Interviewer: The target is a fungal magnesium-dependent phosphatase protein: MVRKLVKSNAPPSASSLDTPLQCFTDSLPLPKLFVFDLDYTLWPFWVDTHVTPPIKASPDHTSAKDRSGESYAFYSEVPSVLAQLKSNGIKVGAASRTSAPDLGREMLRLLHVTDADGKKKKAIEFFDQLEIYPGSKITHFNKLQKSTGIRYEDMLFFDDEARNRNVESLGVKMCLVRDGVNRSEINRGVREWRQMHGHDTKSPTSADEKIDADTPVEADDEN

The starting minibinder is: MKLSKEDAALKIFMAFVRFGFNAKDDLDQLDESSSEKKVEEVKNDIKEDLEMTSAFIKSVIDAL

Folding the sequences together gives this model.
């Protein structure tokens, strides 16, 4: 099987999800807009196919159940990724081809995310723009560019389906995910975007090979 | 909770509809000028969708 059918991930490993993503700690350039597909990118299901409406949130809003009693939730690290993007002032968009746009939005309302201040909010509040409707994602990205004013080259896009690479013709960087978004995929996507645009992690001292005499000791960065 | 036969039929039907729309979109990427590499990529995308669709349908059947 090329890709596994997964309803939810196992809990995160012992690593802290509150630890800042590495790409936010290195003082290198960041994309101005992160764009996410929904199905098999933020959650391990097809909202228009697997979910039989109506849906109702669990009491803690970490999952929602459909009419058949099946439970649906984000991939386990997605809430922390959304929270960290928001706390770093980065704009976030969604680009989904689902044939059930209203159900996709409702799922984003029912699932909650705890923000950096510890407040639980609807996941939909973590998105600045939502483009959710059928068709080529070229249309979605044209509308994202128009509504945000952000250049295509400053957009980083995560999607599980290779067919959506057509958006790269606009200048968007797409990062293909196989097992959904997690911290590792975000860091990899940012690294690849930086390499494409000449914003990578090369040492500023590579030309003169500074012998660490003047290099400040980095404050308590525990990896 | 048990999956009703009505809900199972709906999920199976929607899985085939979704596959059909995605396959059509994939095939629409091709024309007479398409490279062999592009054709092979599109074929693999459709096969991957079929495998995912089949796995879901089997899981629906198992839940009866």
């Amino acid at each position: 099987m090329v890709r596994k059918l997964v309803k939810s991930n196992a809990p995160p490993s012992a690593s802290s999800l509150d630890t800042p993503l590495q790409c936010f700690t290195d003082s290198l350039p960041l994309p101005k807009l992160f764009v996410f597909d929904l199905d098999y990118t933020l959650w391990p299901f097809w909202v228009d196919t697997h979910v039989t409406p109506p849906i109702k949130a669990s009491p803690d809003h970490t999952s929602a159940k459909d009419r058949s009693g099946e439970s649906y939730a984000f991939y386990s690290e997605v809430p922390s990724v959304l929270a960290q993007l928001k706390s770093n002032g980065i704009k976030v968009g969604a680009a989904s081809r689902t044939s059930a746009p209203d159900l996709g939005r409702e799922m984003l309302r029912l699932l909650h995310v705890t923000d950096a201040d510890g407040k639980k909010k609807k996941a939909i509040e973590f998105f600045d723009q939502l483009e959710i409707y059928p068709g080529s994602k070229i249309t979605h990205f044209n509308k994202l560019q128009k509504s945000t004013g952000i250049r295509y080259e400053d957009m980083l896009f995560f999607d599980d389906e290779a067919r959506n690479r057509n958006v790269e013709s606009l200048g968007v960087k797409m990062c293909l995910v196989r097992d959904g978004v997690n911290r590792s995929e975000i860091n990899r996507g940012v690294r690849e975007w930086r390499q494409m645009h000449g914003h990578d992690t090369k040492s500023p001292t590579s030309a003169d090979e500074k012998i660490d005499a003047d290099t400040p000791v980095e404050a308590d960065d525990e990896n | 909770m048990k999956l009703s036969k009505e809900d199972a039929a709906l999920k199976i039907f929607m899985a085939f509809v979704r596959f059909g729309f995605n396959a059509k979109d994939d095939l629409d990427q091709l024309d007479e000028s398409s490279s062999e590499k592009k054709v092979e990529e599109v074929k693999n995308d459709i096969k991957e969708d079929l495998e995912m669709t089949s796995a879901f349908i089997k899981s629906v059947i198992d839940a009866l």

Designer: All structures and binding outcomes here are computed predictions, not measurements.

Interviewer: The first trial swaps binder Met14 to His, Glu48 to Phe and Met52 to Trp. Met14 touches target Thr49, Glu48 target Val2, and Met52 target Arg3, Lys4, Tyr40 and Trp46. Is that favourable?

Designer: No, it is predicted to be unfavourable. No reliable pose emerges, and no single swap can be blamed.

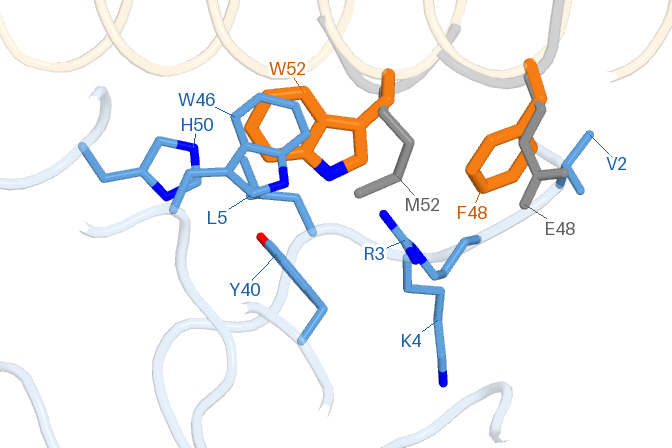
Met52 to Trp and Glu48 to Phe overlaid on the earlier pose, old side chains gray and new orange, with target residues including Val2 and Trp46 blue. Dashes in these pictures mark polar contacts in a single prediction; the discussion ignores those that don't recur across predictions.

Interviewer: What's the verdict on changing only that Met52, on helix 2, to Asn?

Designer: Unfavourable, with weaker predicted binding. Asn touches only target Lys4, and is probably too short to reach the aromatic surface around target Trp46.

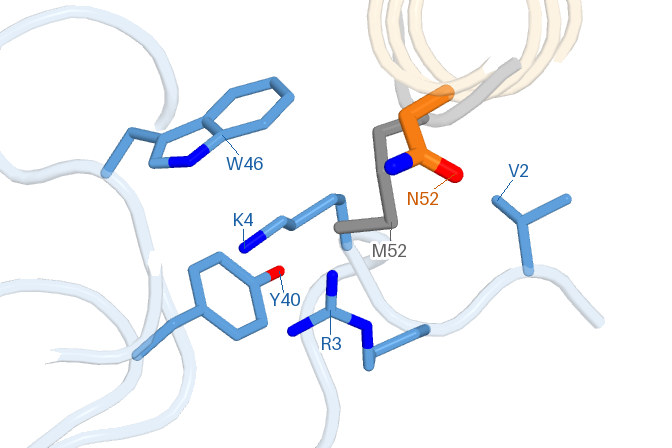
Met52 to Asn, with target Lys4, Tyr40 and Trp46.

Interviewer: Binder Lys11 hydrogen-bonds to target Thr52 and the His50 backbone and pairs with target Asp66, while Asn22 touches target Arg163. Would you expect Lys11 to Leu, Asn22 to Gln and Met52 to Asp to help?

Designer: No, they should hinder engagement. The pose is uncertain, though Leu cannot make lysine's polar bonds, which may contribute.

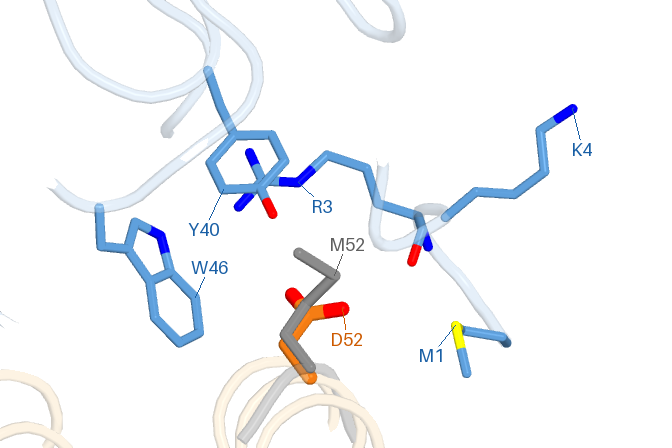
Met52 to Asp, overlaid near target Lys4 and Trp46.

Interviewer: Binder Asp26 and Asp49 both pair with target Arg163, with Asp49 also near target Glu161. How would Asp26 to Pro and Asp49 to Leu change the interaction?

Designer: They would greatly weaken it, by prediction, leaving no dependable pose. Both charges go, and proline may also distort helix 1.

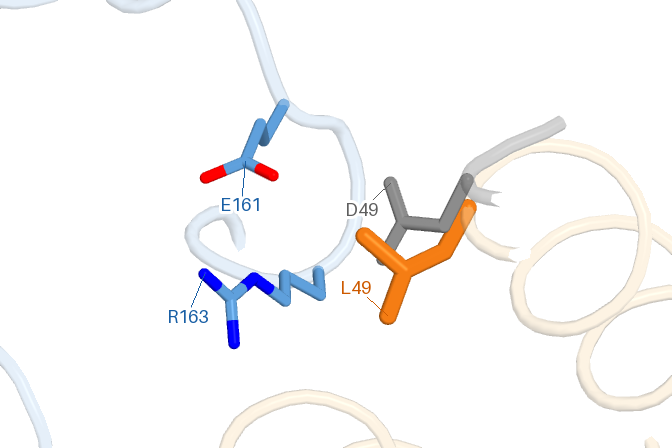
Asp49 to Leu, with target Glu161 and Arg163.

Interviewer: Binder Met14 rests on target Thr49, which Ala15 only grazes. Is Met14 to Tyr with Ala15 to His favourable?

Designer: No, the prediction is strongly unfavourable. The binder's placement is unclear, but two rings may crowd this target loop.

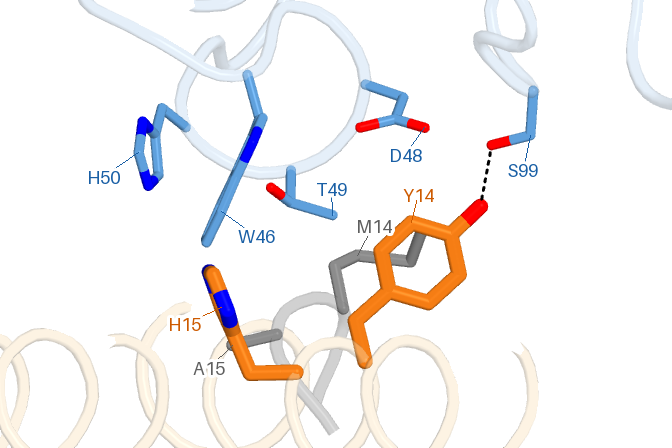
Met14 to Tyr and Ala15 to His, with target Trp46 and Thr49.

Interviewer: What's the verdict on Lys11 to Ile with Glu51 to Val? Lys11 holds target His50, Thr52 and Asp66, while Glu51 has no lasting partner.

Designer: Unfavourable, with far weaker predicted binding and no settled pose. Losing lysine's bonds is the likelier cause, though the swaps aren't separated.

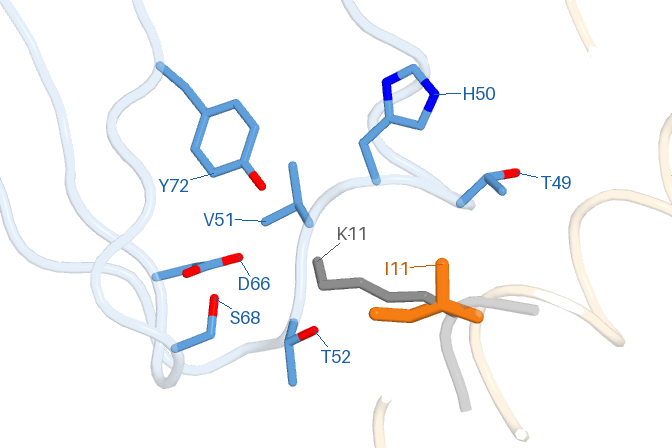
Lys11 to Ile, with target His50, Thr52 and Asp66.

Interviewer: Binder Asp45, on helix 2, just brushes target Ala162 and Arg163. Would you expect Asp45 to Tyr to help?

Designer: Yes, it should help. Tyr45 lies against both, and binder Phe56 gains contact with target Trp46. The ring probably covers surface that Asp scarcely reaches. This becomes the best design so far.

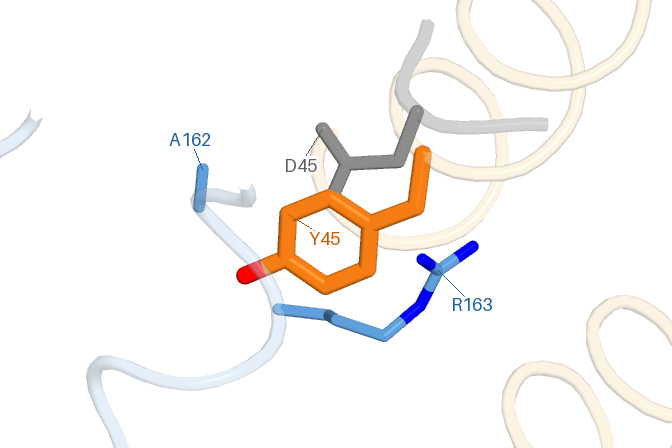
Asp45 to Tyr, with target Ala162 and Arg163.

Interviewer: How would Lys11 to Leu, Asp25 to Arg and Phe56 to Ile change things? Besides Lys11's bonds, Asp25 pairs with target Arg97, and Phe56 touches target Trp46, Thr49 and His50.

Designer: They would sharply weaken predicted binding. There is no trustworthy pose, but repulsion from target Arg97 could compound the loss of the lysine and the ring.

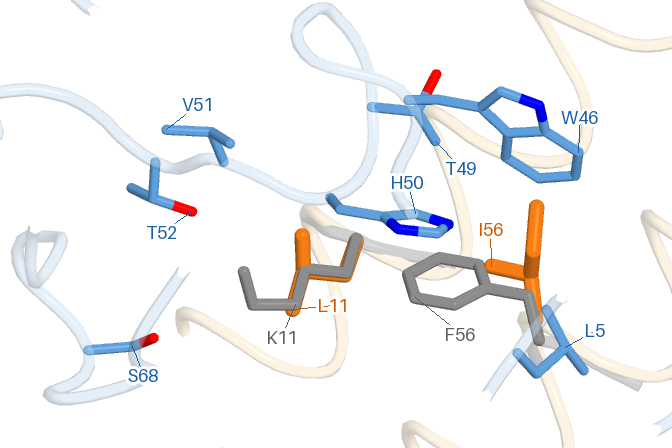
Lys11 to Leu and Phe56 to Ile, overlaid near target Trp46 and His50.

Interviewer: Are Asn22 to Glu, Asp25 to Glu and Glu41 to Gln favourable? Asn22 touches target Arg163, Asp25 pairs with target Arg97, and Glu41 has no regular contact.

Designer: Yes, they are predicted to be favourable. Glu22 forms salt bridges with both arginines, Glu25 keeps the bridge to Arg97, and Gln41 stays uninvolved, while Phe56 loses target Trp46. Better charge pairing may explain the gain, but no swap is isolated. All three carry forward.

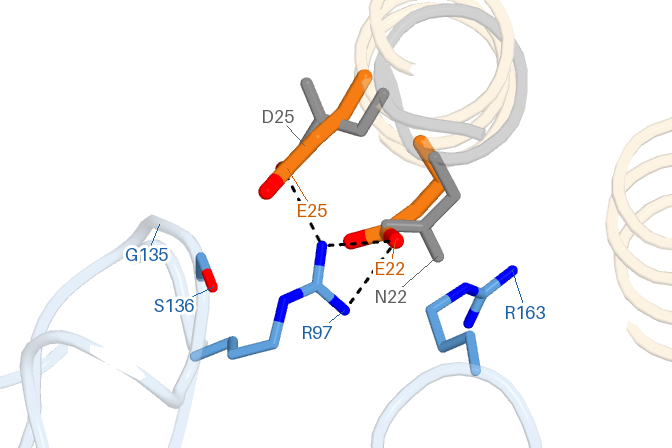
Asn22 to Glu and Asp25 to Glu, with target Arg97 and Arg163.

Interviewer: What's the verdict on Glu22 to Val, beside those target arginines?

Designer: Unfavourable, with far weaker predicted binding and no clear pose. A nonpolar, branched side chain probably suits neither these charged surroundings nor the helix.

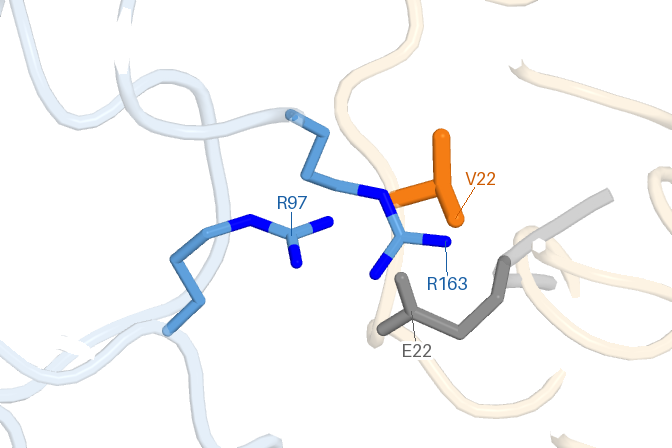
Glu22 to Val, overlaid near target Arg97 and Arg163.

Interviewer: Would you expect Lys11 to Gln alone to help, where lysine holds target His50, Thr52 and Asp66?

Designer: No, it should hinder engagement badly. The binder cannot be placed reliably. Gln is polar but shorter and neutral, so lysine's charge and reach seem important.

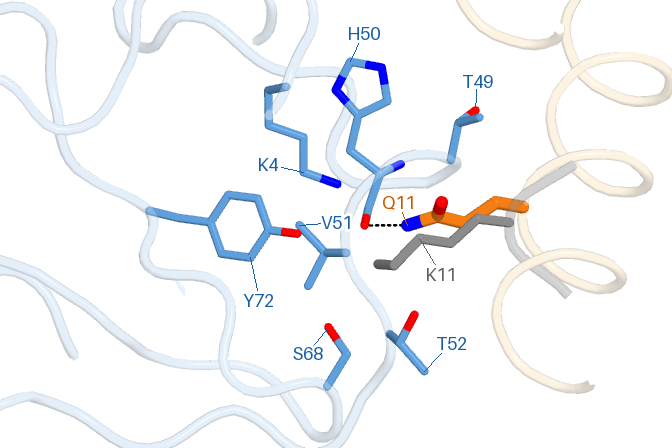
Lys11 to Gln, with target His50 and Thr52.

Interviewer: Binder Met14 touches target Thr49, and Met52 now touches target Tyr40 and Trp46. How would Met14 to Arg and Met52 to Arg change the interaction?

Designer: They would strengthen it, as modelled. Arg14 still touches target Thr49 and hydrogen-bonds to target Thr52 and the backbone of Thr49 and Val51. Arg52 lies on target Trp46 and pairs with target Asp160 and Glu161. Binder Lys11 loses its bond to target Thr52, Asp49 loses its bridge to target Arg163, and binder Arg18 sits near that like charge. Arginine's long stem probably preserves packing while its tip adds polar bonds. The swaps share the credit, and both carry forward.

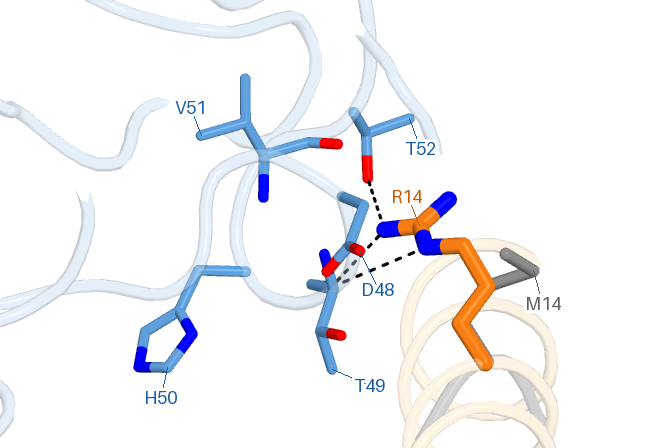
Met14 to Arg, with target Thr49, Val51 and Thr52.

Interviewer: Binder Met1, in a loop, touches target Gly69 and Glu70. Is Met1 to Glu favourable?

Designer: Neutral in the prediction, neither favourable nor harmful. Glu1 finds no stable partner, while binder Asp49 regains target Arg163. The terminal contact seems dispensable, but Met1 stays.

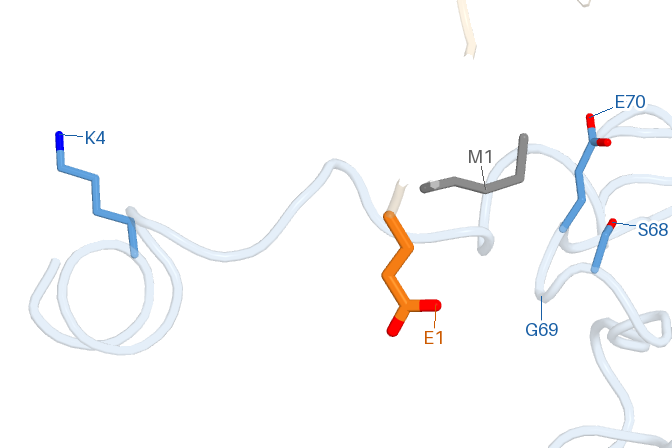
Met1 to Glu, with target Gly69 and Glu70.

Interviewer: What's the verdict on Lys11 to Leu with Glu25 to Gln? Lys11 bonds to target His50 and Asp66, and Glu25 to target Arg97.

Designer: Unfavourable, with weaker predicted binding. Leu11 merely rests against His50, and Gln25 only skims target Arg97, Gly135 and Ser136. The lost salt bridges probably outweigh the one binder Asp49 recovers with target Arg163.

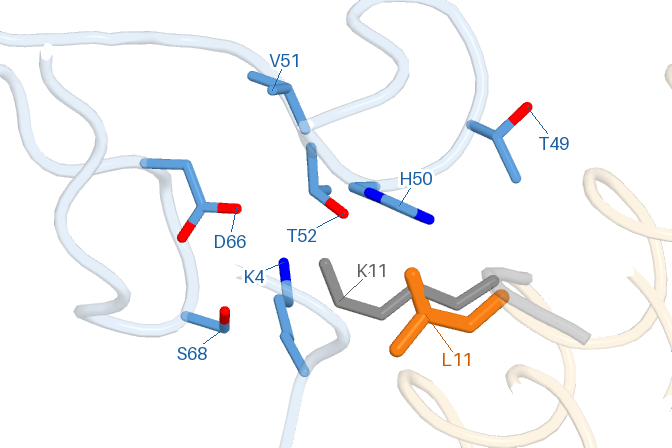
Lys11 to Leu, with target His50 and Asp66.

Interviewer: Would you expect Met1 to Leu, Arg14 to Gln and Phe56 to Asn to help? Met1 touches target Gly69 and Glu70, Arg14 grips the target's Thr49 loop, and Phe56 covers target Trp46, Thr49 and His50.

Designer: No, they should hinder engagement severely. No convincing pose remains, perhaps because shortening residues 14 and 56 loosens both helices' hold on that loop.

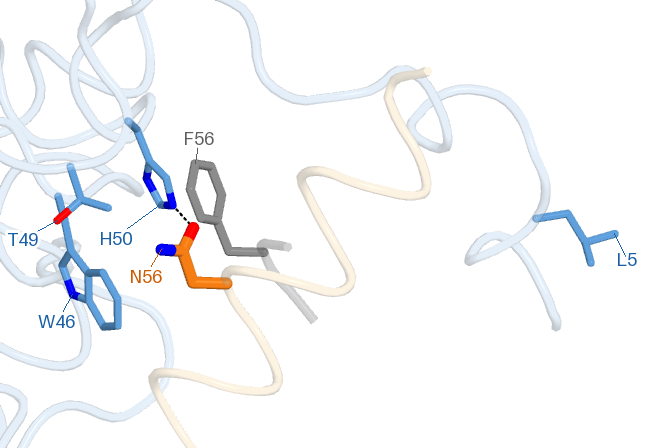
Phe56 to Asn, with target Trp46, Thr49 and His50.

Interviewer: Binder Glu22 bridges target Arg97 and Arg163 but lies near target Glu161. How would Glu22 to Arg change the interaction?

Designer: It likely wouldn't change predicted binding. Arg22 pairs with Glu161 and faces the arginines, so attraction and repulsion trade places. Binder Arg18 gains a bridge to target Asp48, and binder Tyr45 and Asp49 gain bonds to target Arg163, which may compensate. Glu22 stays.

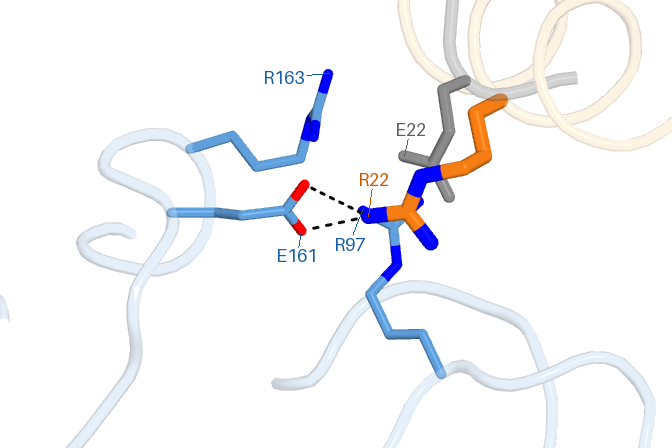
Glu22 to Arg, with target Arg97, Glu161 and Arg163.

Interviewer: Is Arg18 to Tyr with Phe56 to Asn favourable? Both old residues touch target Trp46, and Arg18 also pairs with target Glu161.

Designer: No, it is predicted to be highly unfavourable. The pose is unresolved, but disturbing both contacts with Trp46 while removing a salt bridge is a plausible cause.

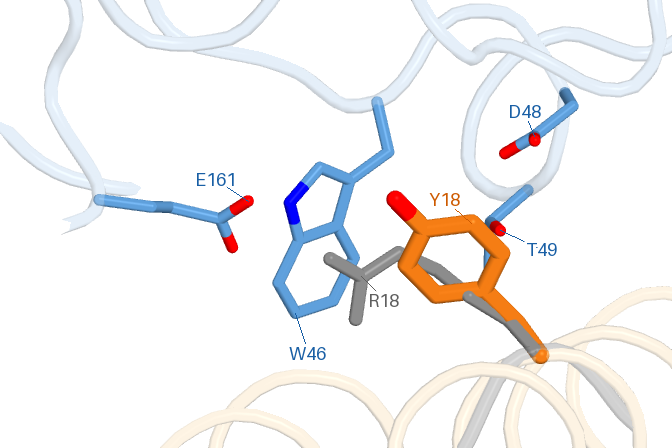
Arg18 to Tyr, overlaid near target Trp46 and Glu161.

Interviewer: Binder Asp7 pairs with target Arg67 and touches target Ser68. What's the verdict on Asp7 to Gln?

Designer: Neutral, with predicted binding about unchanged. Gln7 keeps Ser68 and trades the salt bridge for a hydrogen bond and packing with target Thr52. Binder Lys11 gains a bridge to target Glu70, while Arg14 loses its bond to the target's Thr49 backbone. These exchanges seem to cancel, and Asp7 stays.

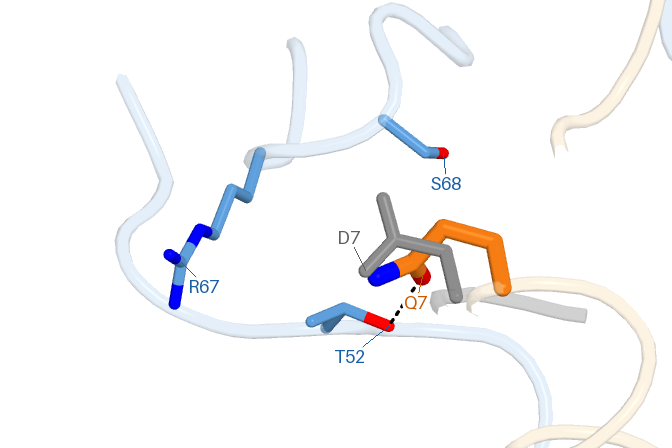
Asp7 to Gln, with target Thr52, Arg67 and Ser68.

Interviewer: Which design is best overall?

Designer: The one combining Met14 to Arg, Asn22 to Glu, Asp25 to Glu, Glu41 to Gln, Asp45 to Tyr and Met52 to Arg, predicted to bind far better than the start: MKLSKEDAALKIFRAFVRFGFEAKEDLDQLDESSSEKKVEQVKNYIKEDLERTSAFIKSVIDAL

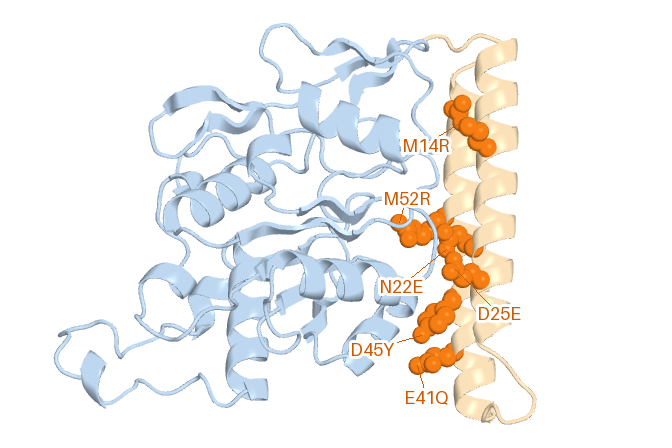
The final complex, target pale blue and binder pale orange, with changed side chains as orange spheres.

Interviewer: What does this target want from a binder?

Designer: On helix 1, the predictions favour Lys11 reaching target Asp66, Arg14 bonding to the target's Thr49 loop, and Arg18 meeting target Trp46 and Glu161. Further along, they favour acids at 25 and 26 facing target Arg97 and Arg163, and a long charged residue of either sign at 22. On helix 2, they favour Tyr45 against target Ala162 and Arg163, Arg52 spanning target Trp46, Asp160 and Glu161, and an aromatic Phe56. The evidence for binder positions 14, 18, 25, 26 and 56, and for Arg52, rests on combined swaps, so it is less certain.

Binder positions 1 and 7 appear tolerant. The predictions argue against replacing Lys11, putting Val at 22 or shortening residue 52, and more tentatively against rings at 14 and 15, proline at 26, or losing Arg18 or Phe56.